# Minibinder design against a Bacteroidota plasmid stabilization protein

The target was a plasmid stabilization protein from unclassified Bacteroidota, or possibly one domain of it.

Target sequence: MAKQLTVRWTEQALDSFEDMALQLIENWNYKIAQDFDNDVQELIERLENNAKLCPPSKVKKLRKCVFHKNASLIYRVKSSTIELITFIDNRSNHHF

Starting binder: MSEEEEKKIVIKRIEELLSDFKDSEEIKELKKKLIYLIEKSNRTEAEAVADLIIVKKEALRGESEEIKIRRMARLLERLIEILERFNQ

Structure prediction before any mutation:
Amino acid sequence: MAKQLTVRWTEQALDSFEDMALQLIENWNYKIAQDFDNDVQELIERLENNAKLCPPSKVKKLRKCVFHKNASLIYRVKSSTIELITFIDNRSNHHF
Amino acid sequence: MSEEEEKKIVIKRIEELLSDFKDSEEIKELKKKLIYLIEKSNRTEAEAVADLIIVKKEALRGESEEIKIRRMARLLERLIEILERFNQ
Repeated sequence: MAKQLTVRWTEQALDSFEDMALQLIENWNYKIAQDFDNDVQELIERLENNAKLCPPSKVKKLRKCVFHKNASLIYRVKSSTIELITFIDNRSNHHF
Repeated sequence: MSEEEEKKIVIKRIEELLSDFKDSEEIKELKKKLIYLIEKSNRTEAEAVADLIIVKKEALRGESEEIKIRRMARLLERLIEILERFNQ
């Protein structure tokens, strides 16, 4: 039986996710935004079953999942919690 | 199942997702507007809306009722603005 951790969305993670999803709707279409959301939900499910799924980022204690051609998730693992920190656009200049 | 039947299921799901906010007149009015616009849209649009509401509810778990209402209302307002643009 797989053990699952609780996922917690920080305000920044929620805001960045919503901004990306809504930008996809506005600039492209709902199908593209739906596919992005499905990718995020699948990633979260995988993280719940394997918190160290993605490698450490350049910032200590943070991990980076490159899960979509245009997006990555920054998260950290706390005792029984996976804390989603922010989604980032792979095409922008980030320090993660 | 036809696309129209699937959309009705999604609309019902959206109503269920927002039922936790029955005491908010603001959410009640936003829900009514949103569903009216979704009825004029396709299934994919309805599903994307439902998915975003689900994520918002999960992210708000543990927040005060006032914060939940304020943040959900903001999401619904943004979705309504988007749907209105596409229905023109």

All structures and outcomes below were predicted by computer, and none was tested in the laboratory.

Round 1. The first change was L52I, in helix 3 of the binder, where the leucine lay against target F17 and L22. Predicted affinity increased greatly, and the variant became the working design. The isoleucine kept both contacts, added target A21 and formed a backbone hydrogen bond with target D37. Elsewhere, binder D51, V55 and L60 gained contacts with target Q34, Q41 and L14, respectively, while binder T44 lost target Y30 and binder K56 and A59 lost target L14. Leucine and isoleucine are the same size, so the benefit probably came from shape: branching nearer the backbone may have seated the whole helix better.

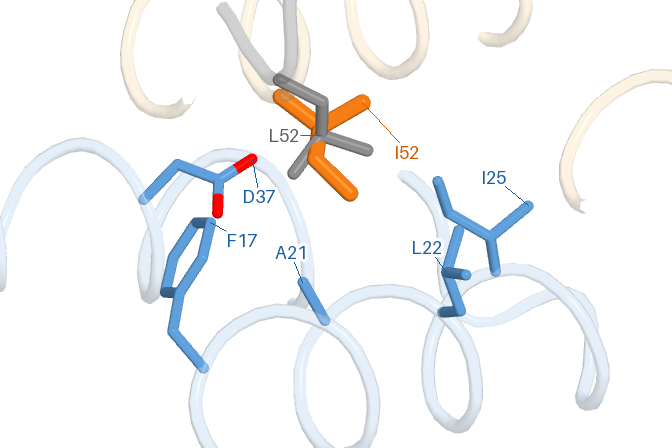
L52I with target F17, A21, L22, I25 and D37, showing the old side chain in gray, the new one in orange and target residues in blue. Only one of the repeated predictions is pictured each time, with dashes for its possible hydrogen bonds; the discussion ignores those that don't recur across predictions.

Round 2. I54W replaced a helix 3 isoleucine that only grazed target Q41. The change was predicted to diminish binding and was dropped. The tryptophan rested against Q41, and binder A48 picked up target I25. These added contacts did not explain the result, although a bulky ring may have been a poor match for this polar part of the target.

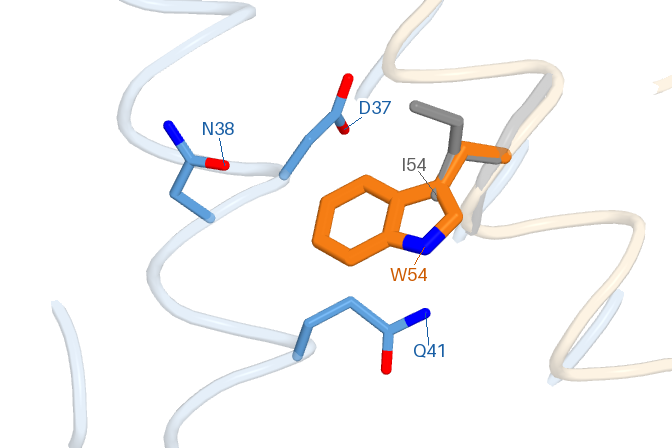
I54W beside target D37, N38 and Q41.

Round 3. Near the start of helix 3, E45L exchanged a glutamate that leaned on target Y30 for a leucine. Predicted affinity increased, and E45L joined L52I in the working design. The leucine still met Y30, and binder T44, E47 and A48 gained packing against target Y30, Q34 and I25, respectively, though binder I52 lost target F17 and L22. A medium-sized nonpolar side chain probably suited the tyrosine ring better than a carboxylate, which is costly to shield from water.

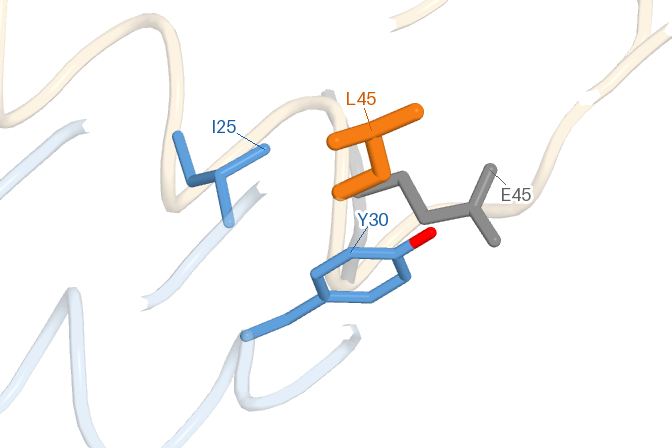
E45L with target I25 and Y30.

Round 4. R78M altered helix 4, where the arginine lay along target E18 and L22 and formed salt bridges with target E18 and D19. A large decrease in predicted affinity followed, so the arginine stayed. Methionine retained only the L22 contact. Binder R71 also lost its salt bridge to target D15, and binder L75 its contact with E18, although binder K56 and A59 made new contacts. The likely cause was the removal of a positive charge that answered two neighboring acidic residues.

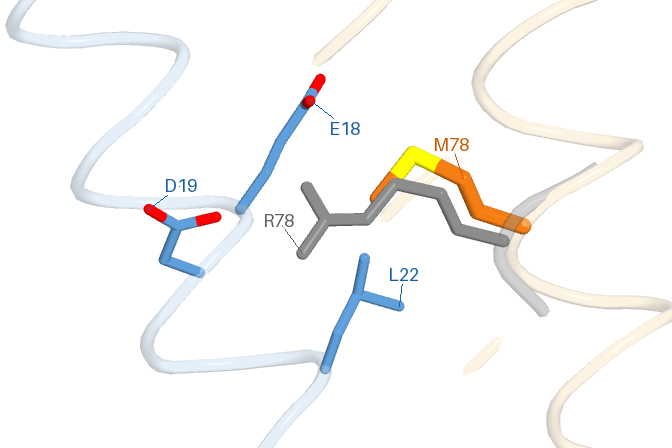
R78M facing target E18, D19 and L22.

Round 5. R71M made the same substitution earlier in helix 4, at an arginine that formed salt bridges with target E11 and D15 and touched target L14. Predicted affinity was essentially unchanged, and the working design kept R71. Methionine preserved the L14 contact without either salt bridge. These charge pairs apparently contributed less than those of binder R78, perhaps because their attraction barely repaid the cost of displacing water.

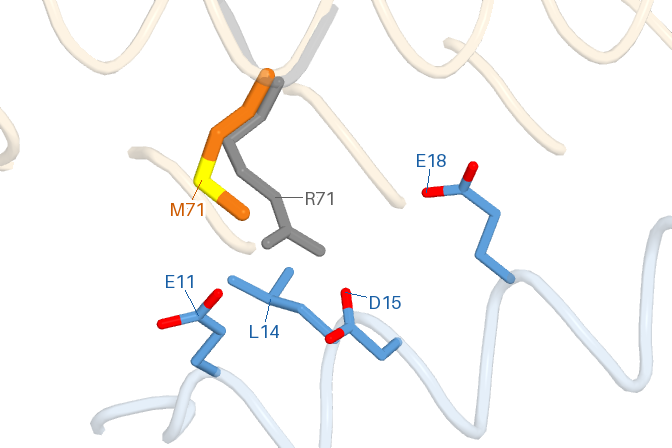
R71M with target E11, L14, D15 and E18.

Round 6. L45W put a tryptophan in place of the helix 3 leucine that touched target Y30. It was predicted to diminish binding sharply and was discarded. The variant could not be placed reliably on the target, so its contacts were unknown. One possibility was that the double ring was too large for the space beside Y30.

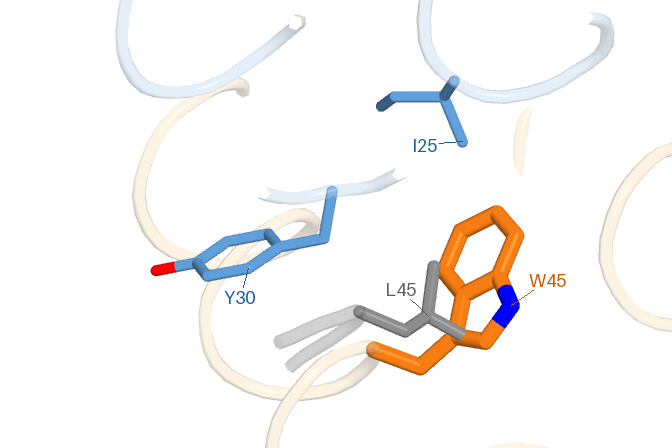
L45W shown with target I25 and Y30.

Round 7. Toward the far end of helix 3, A59Q lengthened an alanine that sat against target W9. This made little difference to predicted binding, and the alanine remained. Glutamine reached target L14 as well as W9. Binder R74 gained a salt bridge to target D15, binder I52 traded target I25 for L22, and binder E47 lost its hold on target Q34. The gains and losses may simply have canceled.

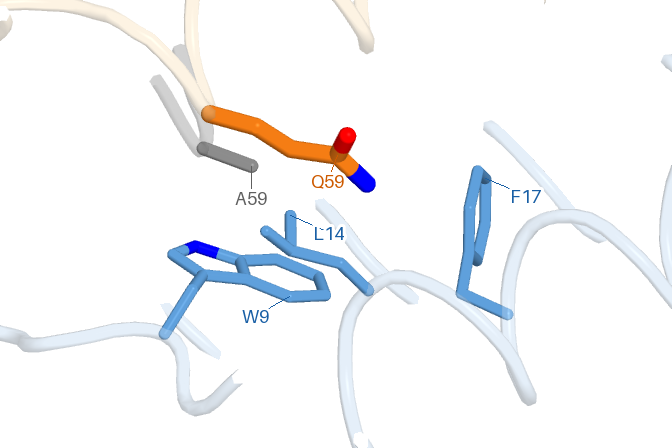
A59Q near target W9, L14 and F17.

Round 8. A59L replaced the same alanine, next to target W9, with leucine. Predicted affinity decreased steeply, and the change was not kept. Like glutamine, leucine touched target W9 and L14, but binder V55 lost W9, and binder I52 lost both target I25 and its backbone hydrogen bond with target D37. Since glutamine had been tolerated, size alone was an unlikely explanation. The bulky fork of leucine may have been harder to accommodate, disturbing the fit farther along the helix.

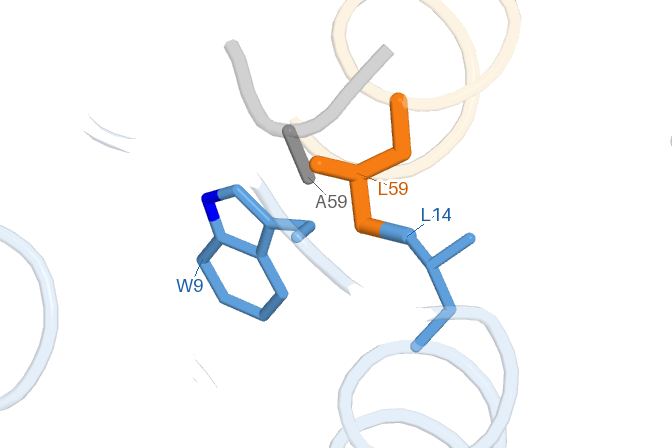
A59L beside target W9 and L14.

Round 9. R78F substituted phenylalanine for the helix 4 arginine that paired with target E18 and D19 and lay against target L22. The result was a large decrease in predicted affinity, leaving the working design as it was. No dependable bound arrangement emerged. Together with R78M, this suggested that nonpolar bulk, whether flexible or aromatic, could not stand in for the charge at this position.

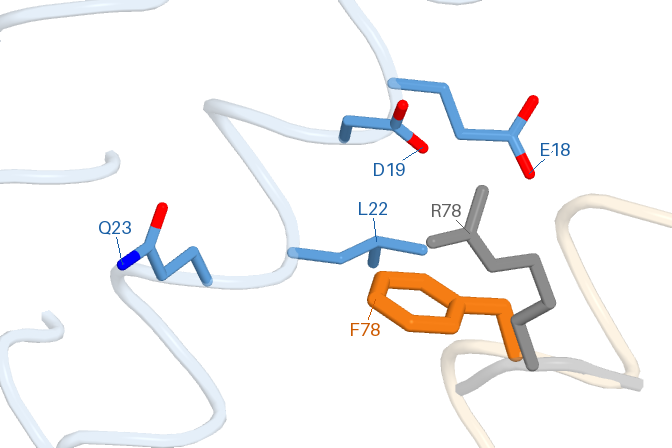
R78F, overlaid on the earlier design's pose, with target E18, D19, L22 and Q23.

Round 10. V55M changed a helix 3 valine surrounded by target W9, F17, D37 and Q41. Predicted affinity decreased, and the methionine was not adopted. It kept all four contacts and extended to target V40, while binder E47 stopped packing against target Q34. The site probably suited a short side chain, so the extra reach may have come at the price of crowding.

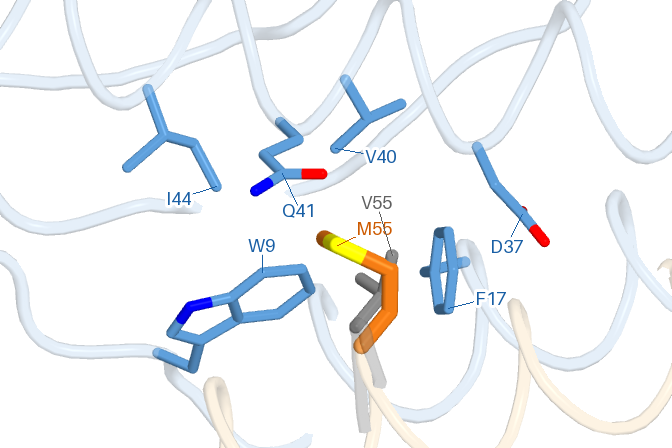
V55M among target W9, F17, D37, V40, Q41 and I44.

Round 11. With L45Y, the helix 3 leucine resting on target Y30 became a tyrosine. This was predicted to diminish binding greatly, so the leucine was retained. The tyrosine touched target W28 as well as Y30. Binder I52 shifted from target I25 to F17 and L22, and binder E47 lost its packing against target Q34. Both aromatic residues tried at position 45 had fared badly, suggesting that a large, rigid ring there interfered with the seating of helix 3.

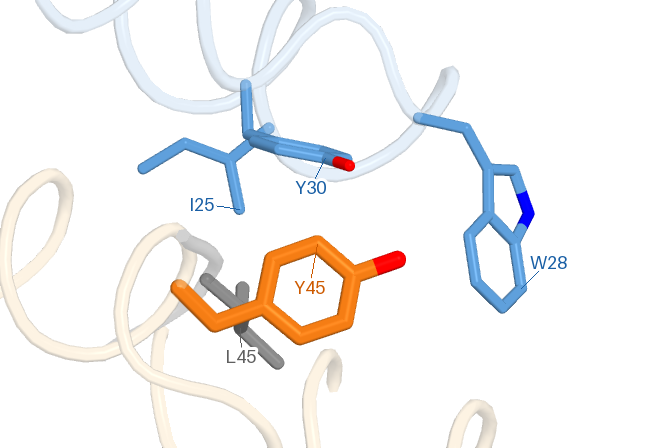
L45Y with target I25, W28 and Y30.

Round 12. L75N placed an asparagine in helix 4, where the leucine had contacted target E18 and L22. Predicted affinity decreased sharply, and the change was set aside. The binder's position on the target was too uncertain for contacts to be assigned. A shorter, polar residue probably gave up nonpolar packing against L22, and asparagine's low preference for helices may have added to the cost.

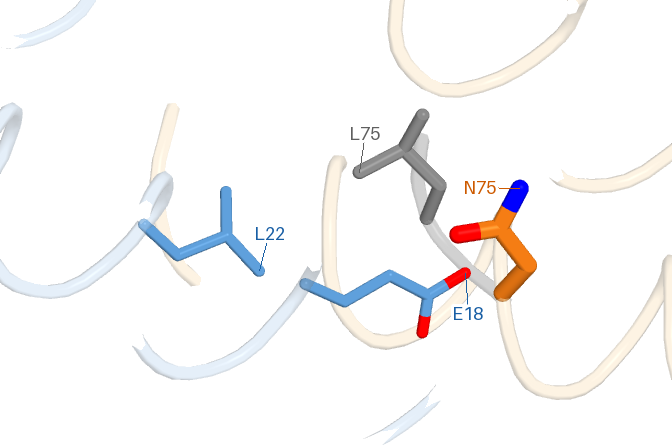
L75N shown with target E18 and L22.

Round 13. V55T swapped a methyl group for a hydroxyl on the helix 3 valine that touched target W9, F17, D37 and Q41. The change was predicted to boost binding and entered the working design alongside E45L/L52I. Threonine still packed against W9, F17 and Q41, and it formed hydrogen bonds with D37 and Q41. Binder N42, T44 and L45 gained target Y30, K31 and I25, respectively, while binder E47 and A48 lost packing contacts. Unlike methionine, threonine preserved the compact shape of valine, and it probably served both the aromatic and the polar sides of this site.

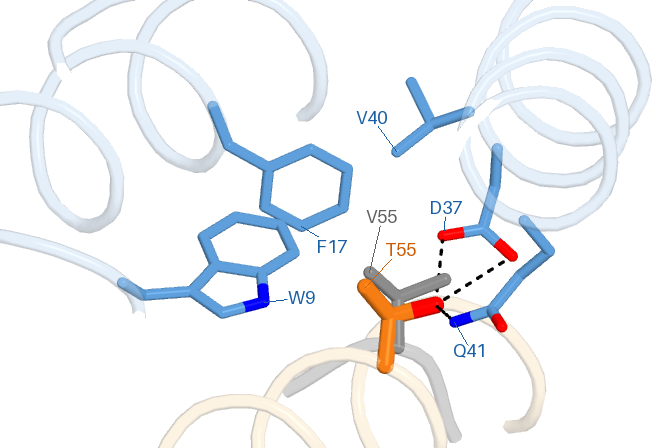
V55T among target W9, F17, D37, V40 and Q41.

Round 14. I54D introduced an aspartate at a helix 3 position where the isoleucine had no lasting contact with the target. Predicted affinity stayed about level, and the isoleucine was kept. The aspartate found no steady partner either, and binder N42, in the loop before the helix, lost target Y30. Position 54 seemed to lie at the margin of the interface, where a small charged residue was tolerated but the much larger tryptophan had not been.

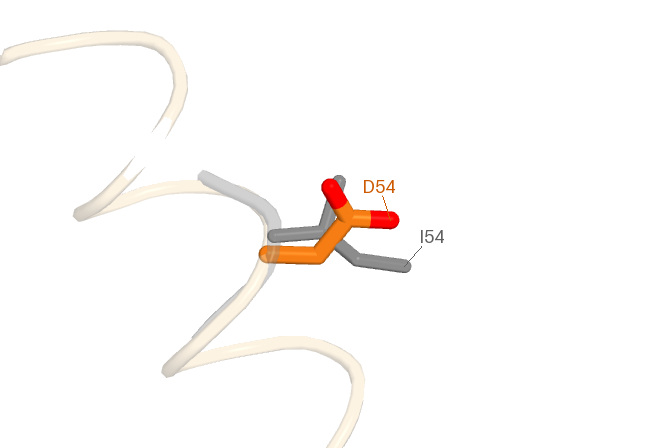
I54D, with no target residue near enough to be drawn.

Round 15. Near the end of helix 4, F86K replaced a phenylalanine that lay against target E26, W28 and Y30. There was no appreciable shift in predicted binding, and the working design retained F86. Lysine kept the Y30 contact and hydrogen-bonded to the backbone of target I25 and E26, while binder D51 stopped packing against target D37. The new polar bonds may have made up for the lost aromatic packing.

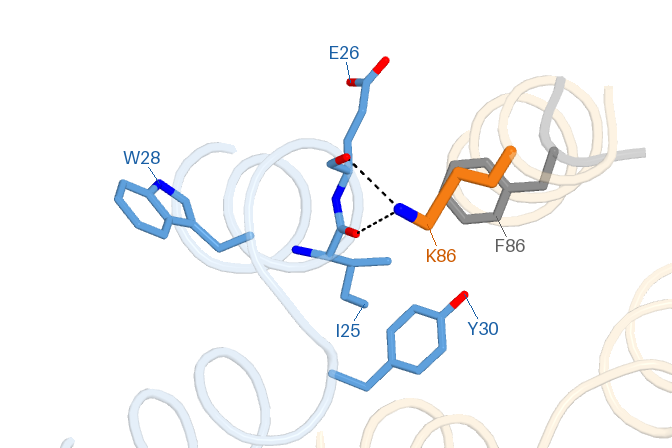
F86K beside target I25, E26, W28 and Y30.

Round 16. I52A shortened the helix 3 isoleucine, which by then sat against target A21 and I25. Predicted affinity decreased, and the change was not carried forward. Alanine lost both contacts and only brushed target D37. Binder A48 gained target I25 and Y30, but binder N42, T44 and L45 lost the contacts acquired in round 13. Read with round 1, this suggested that position 52 needed both enough nonpolar volume and a suitable shape.

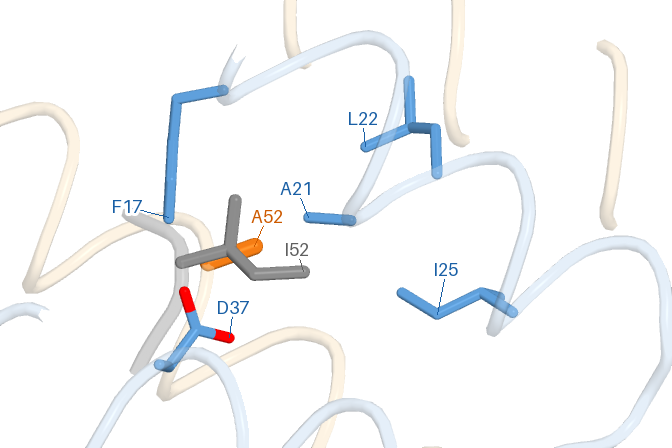
I52A with target F17, A21, L22, I25 and D37.

The best design overall was the working design from round 13, carrying E45L/L52I/V55T. Its predicted affinity was far higher than that of the starting binder, and its interface was modelled with confidence.

Final binder: MSEEEEKKIVIKRIEELLSDFKDSEEIKELKKKLIYLIEKSNRTLAEAVADIIITKKEALRGESEEIKIRRMARLLERLIEILERFNQ

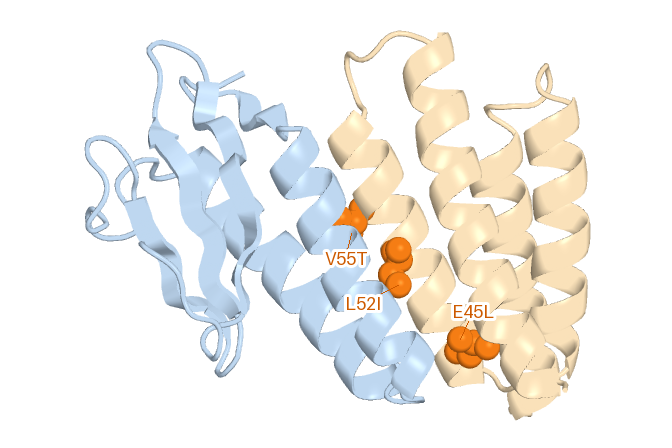
The final complex, with the target in pale blue, the binder in pale orange and the side chains changed by E45L/L52I/V55T as orange spheres.

Against this target, the predictions favored closely fitted side chains of modest size along binder helix 3. These were leucine at 45 against target I25 and Y30, isoleucine at 52 against target A21 and I25, and threonine at 55, which touched target W9 and F17 while hydrogen-bonding to target D37 and Q41. On helix 4, they favored keeping arginine at 78 opposite target E18 and D19, and leucine at 75 against target E18 and L22. Other binder positions were more permissive, accepting aspartate at 54, glutamine at 59, methionine at 71 or lysine at 86 with little predicted effect.

The predictions argued against large aromatic residues at binder positions 45 and 54, alanine at 52, methionine at 55, leucine at 59, asparagine at 75 and nonpolar replacements at 78. Several larger side chains touched more of the target yet decreased predicted affinity, so matching the shape and polarity of each site appeared to matter more than adding contacts.